Researcher: The target is steroid delta-isomerase from Pseudomonadota: MRVEAEQLEAKGVAAQQIVQTQLDAYNSKDVVAWLATYADDAAQYSLEGEIIARDKAQMAANMVSRFAEPDLHATLLSRHSYDNVVIDHERVTRNFPEGPGTIEMLCIYLIEQGLIARASFKLFNKRFTPR

The starting binder is: MRKFSEDRAAAILRKMLEDLQDLASEEDLEEIFEYIRSFSKSLSPSLKRRMREVFDEVLAEKRRKRRRRQ

In silico complex, binder last:
Amino acid sequence: MRVEAEQLEAKGVAAQQIVQTQLDAYNSKDVVAWLATYADDAAQYSLEGEIIARDKAQMAANMVSRFAEPDLHATLLSRHSYDNVVIDHERVTRNFPEGPGTIEMLCIYLIEQGLIARASFKLFNKRFTPR
Amino acid sequence: MRKFSEDRAAAILRKMLEDLQDLASEEDLEEIFEYIRSFSKSLSPSLKRRMREVFDEVLAEKRRKRRRRQ
Repeated sequence: MRVEAEQLEAKGVAAQQIVQTQLDAYNSKDVVAWLATYADDAAQYSLEGEIIARDKAQMAANMVSRFAEPDLHATLLSRHSYDNVVIDHERVTRNFPEGPGTIEMLCIYLIEQGLIARASFKLFNKRFTPR
Repeated sequence: MRKFSEDRAAAILRKMLEDLQDLASEEDLEEIFEYIRSFSKSLSPSLKRRMREVFDEVLAEKRRKRRRRQ
């Protein structure tokens, strides 16, 4: 079986659309819409392999806390896809316990059957707003 | 269509990896590459070999840039 570039591009467009739906829900702080982009058995990981959220119940709990942050906003800096895998580079404005700031993320999403089946994240360039 | 389709698929991968090479460490790029290979079910053996070649070339270029800066 062979993969054609046209098939890769079409699957990539469809996959990017579901990831954009998740980002829009995140920036609207809409936990229900955000969760709806994930498959029933999805989980979230660090890129290094640590479990961040083992199921959608844990995802929901984490996002209720995250969406309470008054300055929360994820800015998409770049997006790539290959087949059913999407890779976003984001800068996220956060209200950290230490104070307000930003952090950058590489977000890797596997899309299956129109939903996010698993997601992996790498965080870097954490910066605090000067006092 | 066979060779042309694989050449274009490899070019898509190269562009993506080249755009990511300044953001990601070598270890992160390896994880991303293996993620794509593991989850892209429709890859022919010849495309898989070509993807490995593309990855190795991008990684080699990243290593050359690092050495020149040192």

Modeller: Every structure and effect on binding here is a computational prediction, not a measurement.

Researcher: What verdict would you give M16→T in the binder's first helix?

Modeller: Unfavourable; predicted binding goes down. Methionine spans the target's H80, Y82 and I87, while threonine reaches only H80. The short, polar side chain probably covers this strand surface poorly.

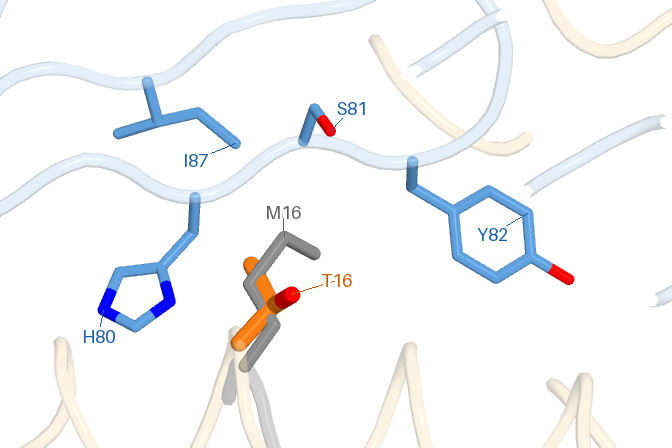
M16→T near target H80, Y82 and I87, with the old side chain gray, the new one orange and target residues blue. Here and below, any dashes link polar atoms that lie close in one sampled model; the text goes by what most predictions agree on, which may be fewer bonds.

Researcher: How does binding shift, if at all, with D28→Q in helix two and S42→W in the following loop?

Modeller: It shifts sharply downward in the prediction. Binder D28 originally forms a salt bridge with target K122, and S42 makes a backbone hydrogen bond with target V3. The mutant cannot be placed reliably, so lost charge and added bulk are only suspects.

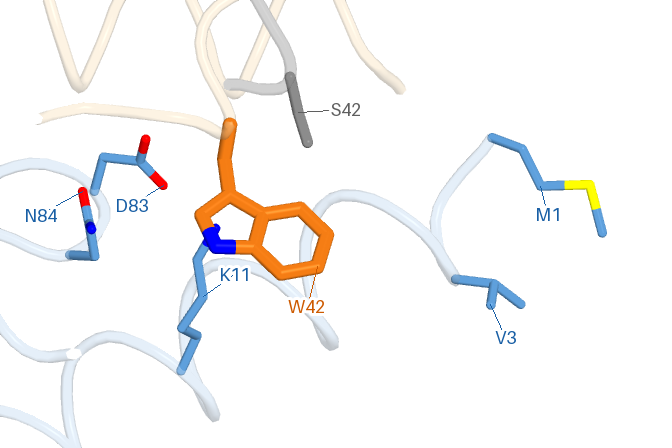
S42→W near target V3, K11 and D83.

Researcher: Following E31→L in helix two, how does the binder compare?

Modeller: It is predicted to bind better and becomes the reference. Glutamate touches only target L47; leucine also reaches target E48, and binder I32 joins in against that L47. A neutral, greasy side chain plausibly suits a loop pairing leucine with an acid.

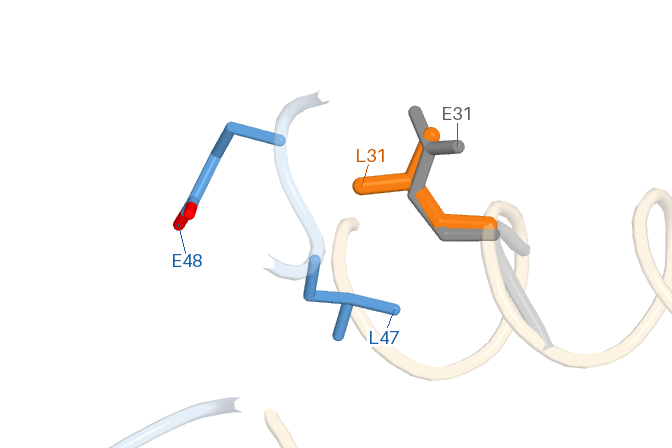
E31→L beside target L47 and E48.

Researcher: Explain how L13→M in helix one and the loop swap S44→L change binding.

Modeller: They erode predicted binding. Position 13 meets target Y82 either way, and 44 has no lasting contact in either form. Binder A9 and Y35 lose hydrogen bonds to target Y82 and R118, which may matter, but neither swap can be singled out.

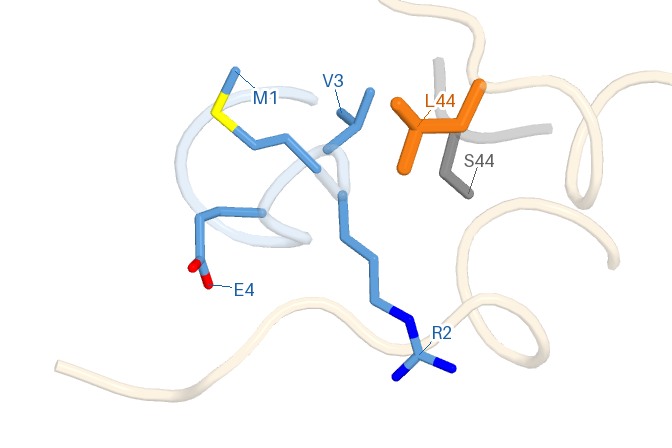
S44→L near target R2, V3 and E4.

Researcher: What is the verdict on F4→E in helix one with Y35→Q in helix two?

Modeller: Favourable; modelled binding goes up, and both swaps enter the reference. Binder position 4 makes no consistent contact before or after. Tyrosine 35 lies across target V85, I108, L110 and R118, bonding to the R118 backbone; glutamine instead hydrogen-bonds to target S120. That polar pairing may help, though the swaps share the credit.

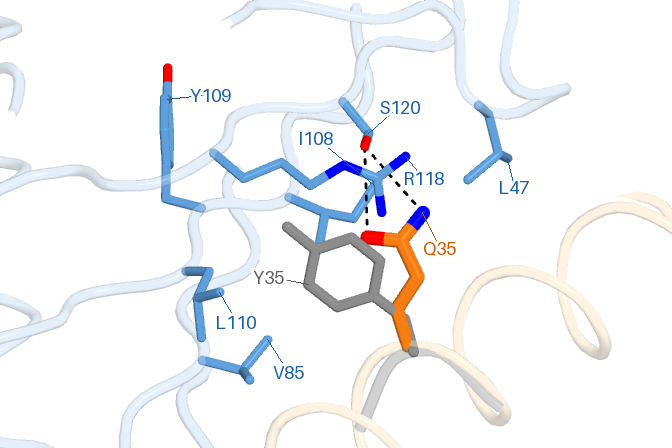
Y35→Q among target V85, I108, L110, R118 and S120.

Researcher: Does binding shift with L20→M in helix one plus S44→N?

Modeller: The prediction shifts downward. Both residues at 20 rest on target I87. In this reference, binder S44 hydrogen-bonds to target E4, which asparagine only grazes. Binder S5 and A9 also lose hydrogen bonds, perhaps outweighing new ones to target D83 and N84.

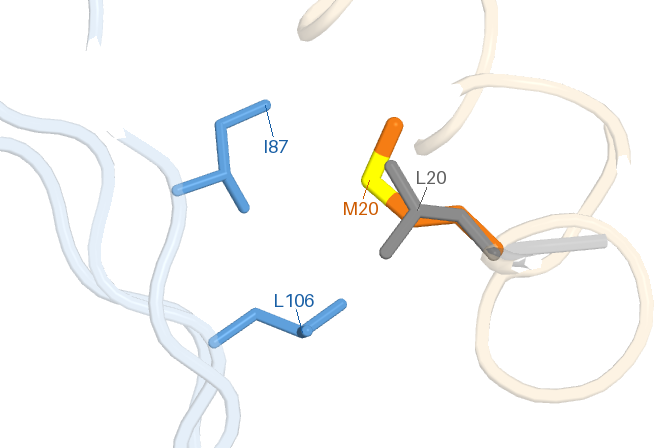
L20→M near target I87 and L106.

Researcher: With I36→S in helix two and M51→A in helix three, how does it compare?

Modeller: It is expected to bind far worse than the reference. Binder I36 sits against target Y82 and I87, and M51 against Y82. Their small replacements hardly reach the target, probably leaving this hydrophobic patch underfilled.

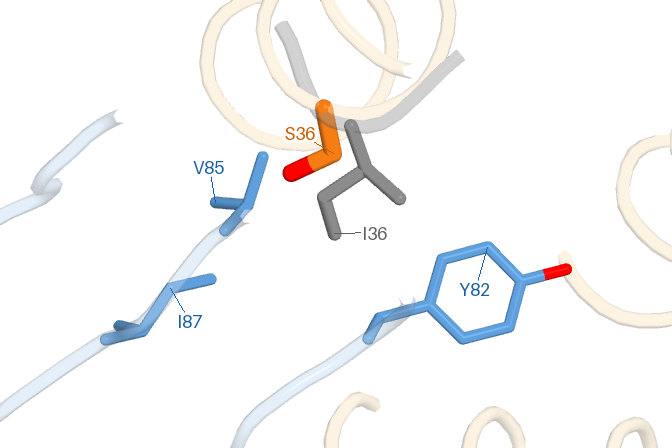
I36→S near target Y82, V85 and I87.

Researcher: What do D19→E in helix one and A24→K in the next loop do?

Modeller: They erode computed binding badly. Either acid hydrogen-bonds to target H80. Alanine just brushes target L106, whereas lysine lies against L106 and F124. Burying lysine among greasy groups could be costly, but the contacts do not clearly explain so large a drop.

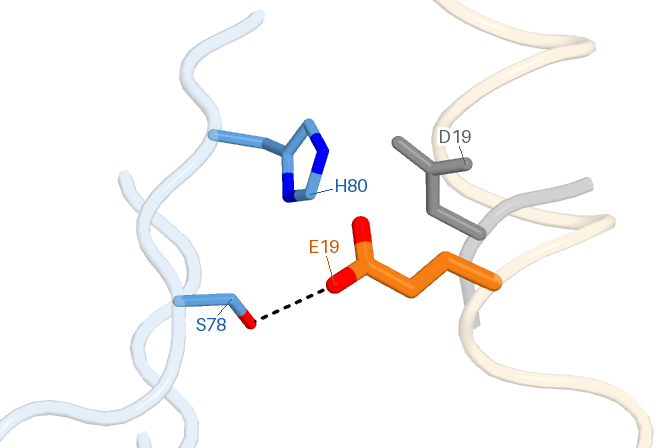
D19→E near target S78 and H80.

Researcher: Your verdict on S5→N in helix one with I32→M in helix two?

Modeller: Unfavourable; predicted binding falls. Serine hydrogen-bonds to the backbone of target E4 and A5, while asparagine holds nothing steadily. Methionine keeps isoleucine's contacts with target L47 and I108 and adds I87 and L106. The lost bonds or methionine's flexibility may offset that reach.

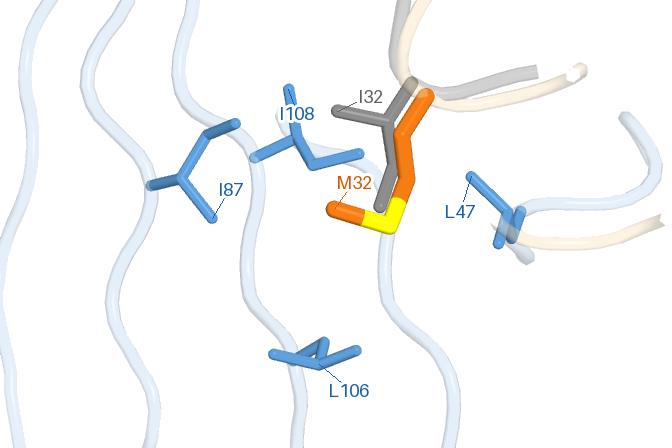
I32→M among target L47, I87, L106 and I108.

Researcher: Which way does binding shift with Q35→E and the loop swap K41→L?

Modeller: Downward, in the model. Glutamate retains the bond to target S120 and adds a salt bridge with R118. Leucine, however, gives up lysine's salt bridge with target E112 and its backbone bond to D83. Binder S5, A9 and S44 lose hydrogen bonds too, so the cost may be spread out.

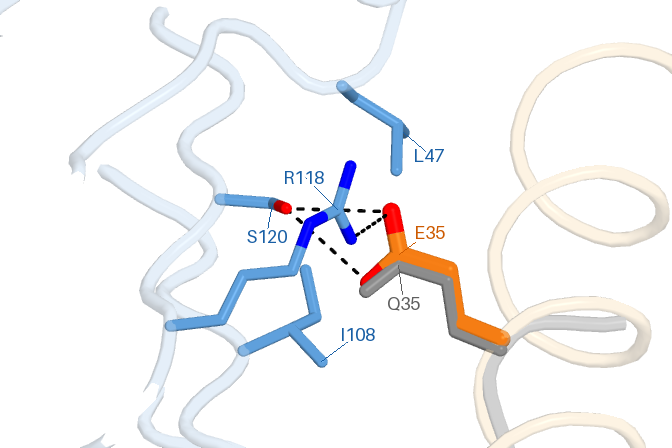
Q35→E near target R118 and S120.

Researcher: How does D28→K, with L47→W in the binder's third helix, compare with the reference?

Modeller: Its predicted binding is far worse. Aspartate pairs with target K122 while sitting near the like-charged E48; lysine pairs with E48 and faces K122's positive charge. Binder residue 47 trades contact with target E4 for a hydrogen bond to Y82. Both charge reversal and bulk could contribute.

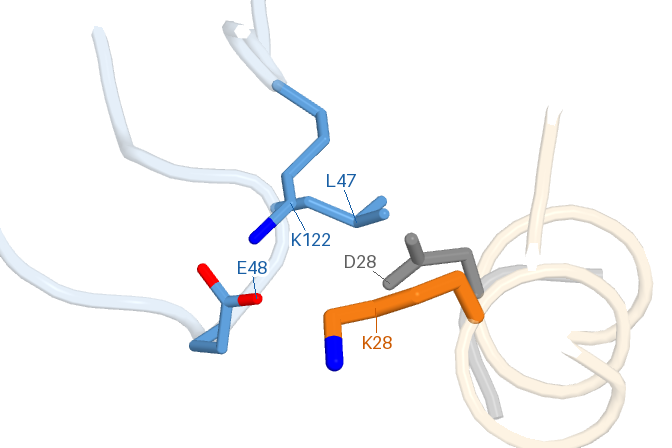
D28→K beside target L47, E48 and K122.

Researcher: Briefly, how do E6→D and R8→M in helix one change binding?

Modeller: They weaken it in the prediction. Aspartate escapes glutamate's close approach to target E4, another acid. But methionine loses arginine's salt bridge with target E9 and its contact with A5, probably loosening the hold on the target's helix.

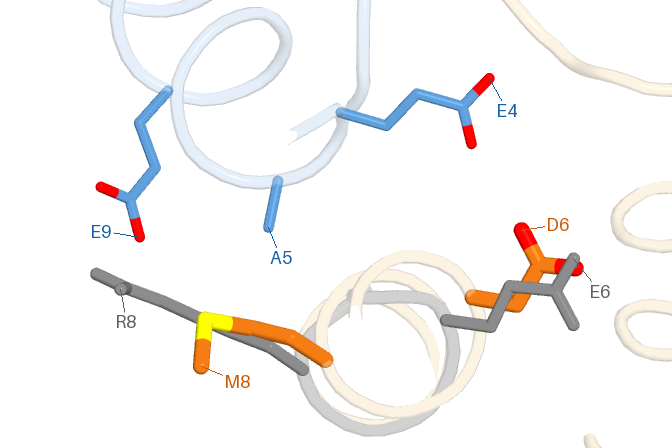
R8→M and E6→D near target E4, A5 and E9.

Researcher: What verdict goes to S5→D with K41→E?

Modeller: Neutral; computed binding is about flat, and the reference stays. Binder S5's hydrogen bonds and K41's bond and salt bridge vanish, leaving new acids near target E4 and E112. The contacts do not explain this tolerance, but it suggests neither original residue is essential.

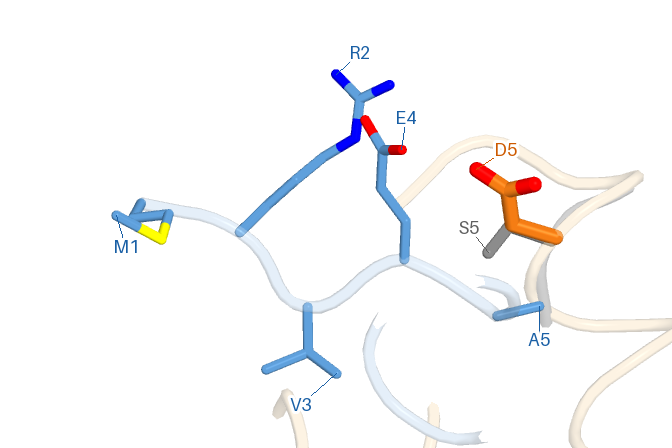
S5→D near target V3, E4 and A5.

Researcher: Is there a shift with A9→M in helix one and F39→N in helix two?

Modeller: Predicted binding shifts upward, and both swaps are carried forward. Methionine keeps alanine's backbone bond to target Y82 and nestles against A5, L8 and Y82, plausibly filling spare room. Asparagine retains phenylalanine's contact with target L110 but not R118. Binder M1 and R2 also engage target E4. Neither swap is isolated.

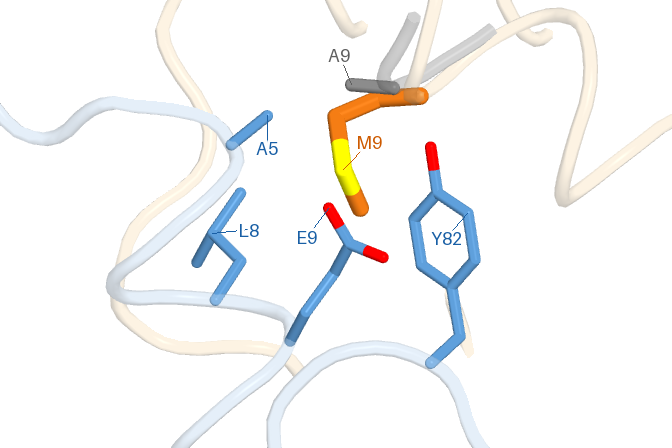
A9→M among target A5, L8 and Y82.

Researcher: After N39→Q and the adjacent loop swap S40→N, how does it compare?

Modeller: It is modelled to bind far worse. Position 39 still touches target L110, and 40 still hydrogen-bonds to target D83. Binder M1 and R2 let go of target E4, but the local contacts leave the size of the loss unexplained.

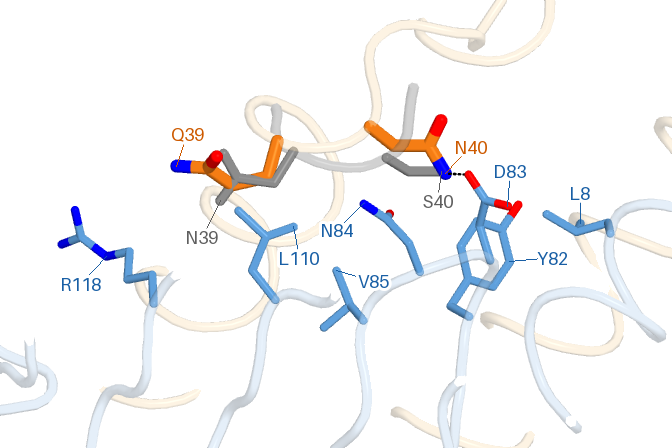
S40→N and N39→Q near target D83, N84 and L110.

Researcher: And how do M9→A and Q35→Y change binding?

Modeller: They erode predicted binding. Alanine keeps target A5 and the backbone bond but loses the side-chain fit against L8 and Y82. Tyrosine regains target V85, I108, L110 and R118 at the expense of the S120 bond. This supports keeping M9 and Q35 together, without separating their effects.

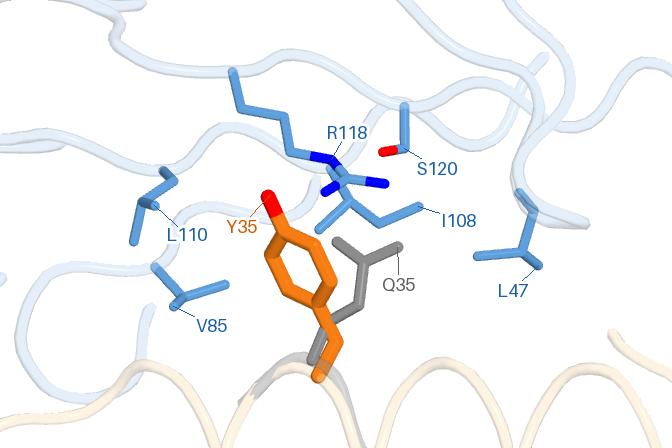
Q35→Y among target V85, I108, L110, R118 and S120.

Researcher: Which design comes out best overall?

Modeller: The one carrying F4→E, A9→M, E31→L, Y35→Q and F39→N. It is predicted to bind far better than the start, with a confidently modelled interface.

Its sequence is: MRKESEDRMAAILRKMLEDLQDLASEEDLELIFEQIRSNSKSLSPSLKRRMREVFDEVLAEKRRKRRRRQ

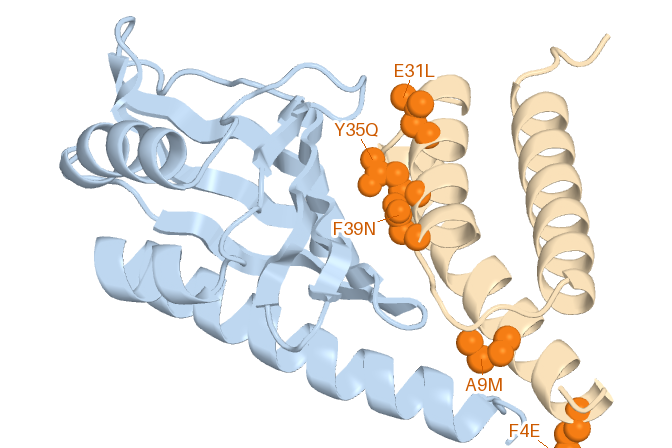
The final complex, with the target pale blue, the binder pale orange and side chains changed from the start as orange spheres.

Researcher: So what does this target want from a binder?

Modeller: The predictions favour hydrophobic coverage of its strands around Y82, V85, I87 and I108, supplied by binder M9, I12, L13, M16, L20, I32, I36 and M51. Leucine at binder position 31 suits the loop holding target L47. Only the swaps at 16 and 31 stand alone, so the other preferences are less certain.

Around that core, they favour polar partners: binder R8 for target E9, D19 for H80, D28 for K122, Q35 for S120 and a small S40 for D83.

They argue against shrinking binder positions 16, 36 and 51, removing the charge at 8 or 28, or enlarging 39 and 40 together. Extra contacts alone are a poor guide, since mutants with lysine at 24, methionine at 32 or tyrosine at 35 touch more of the target at those positions yet are predicted to bind worse.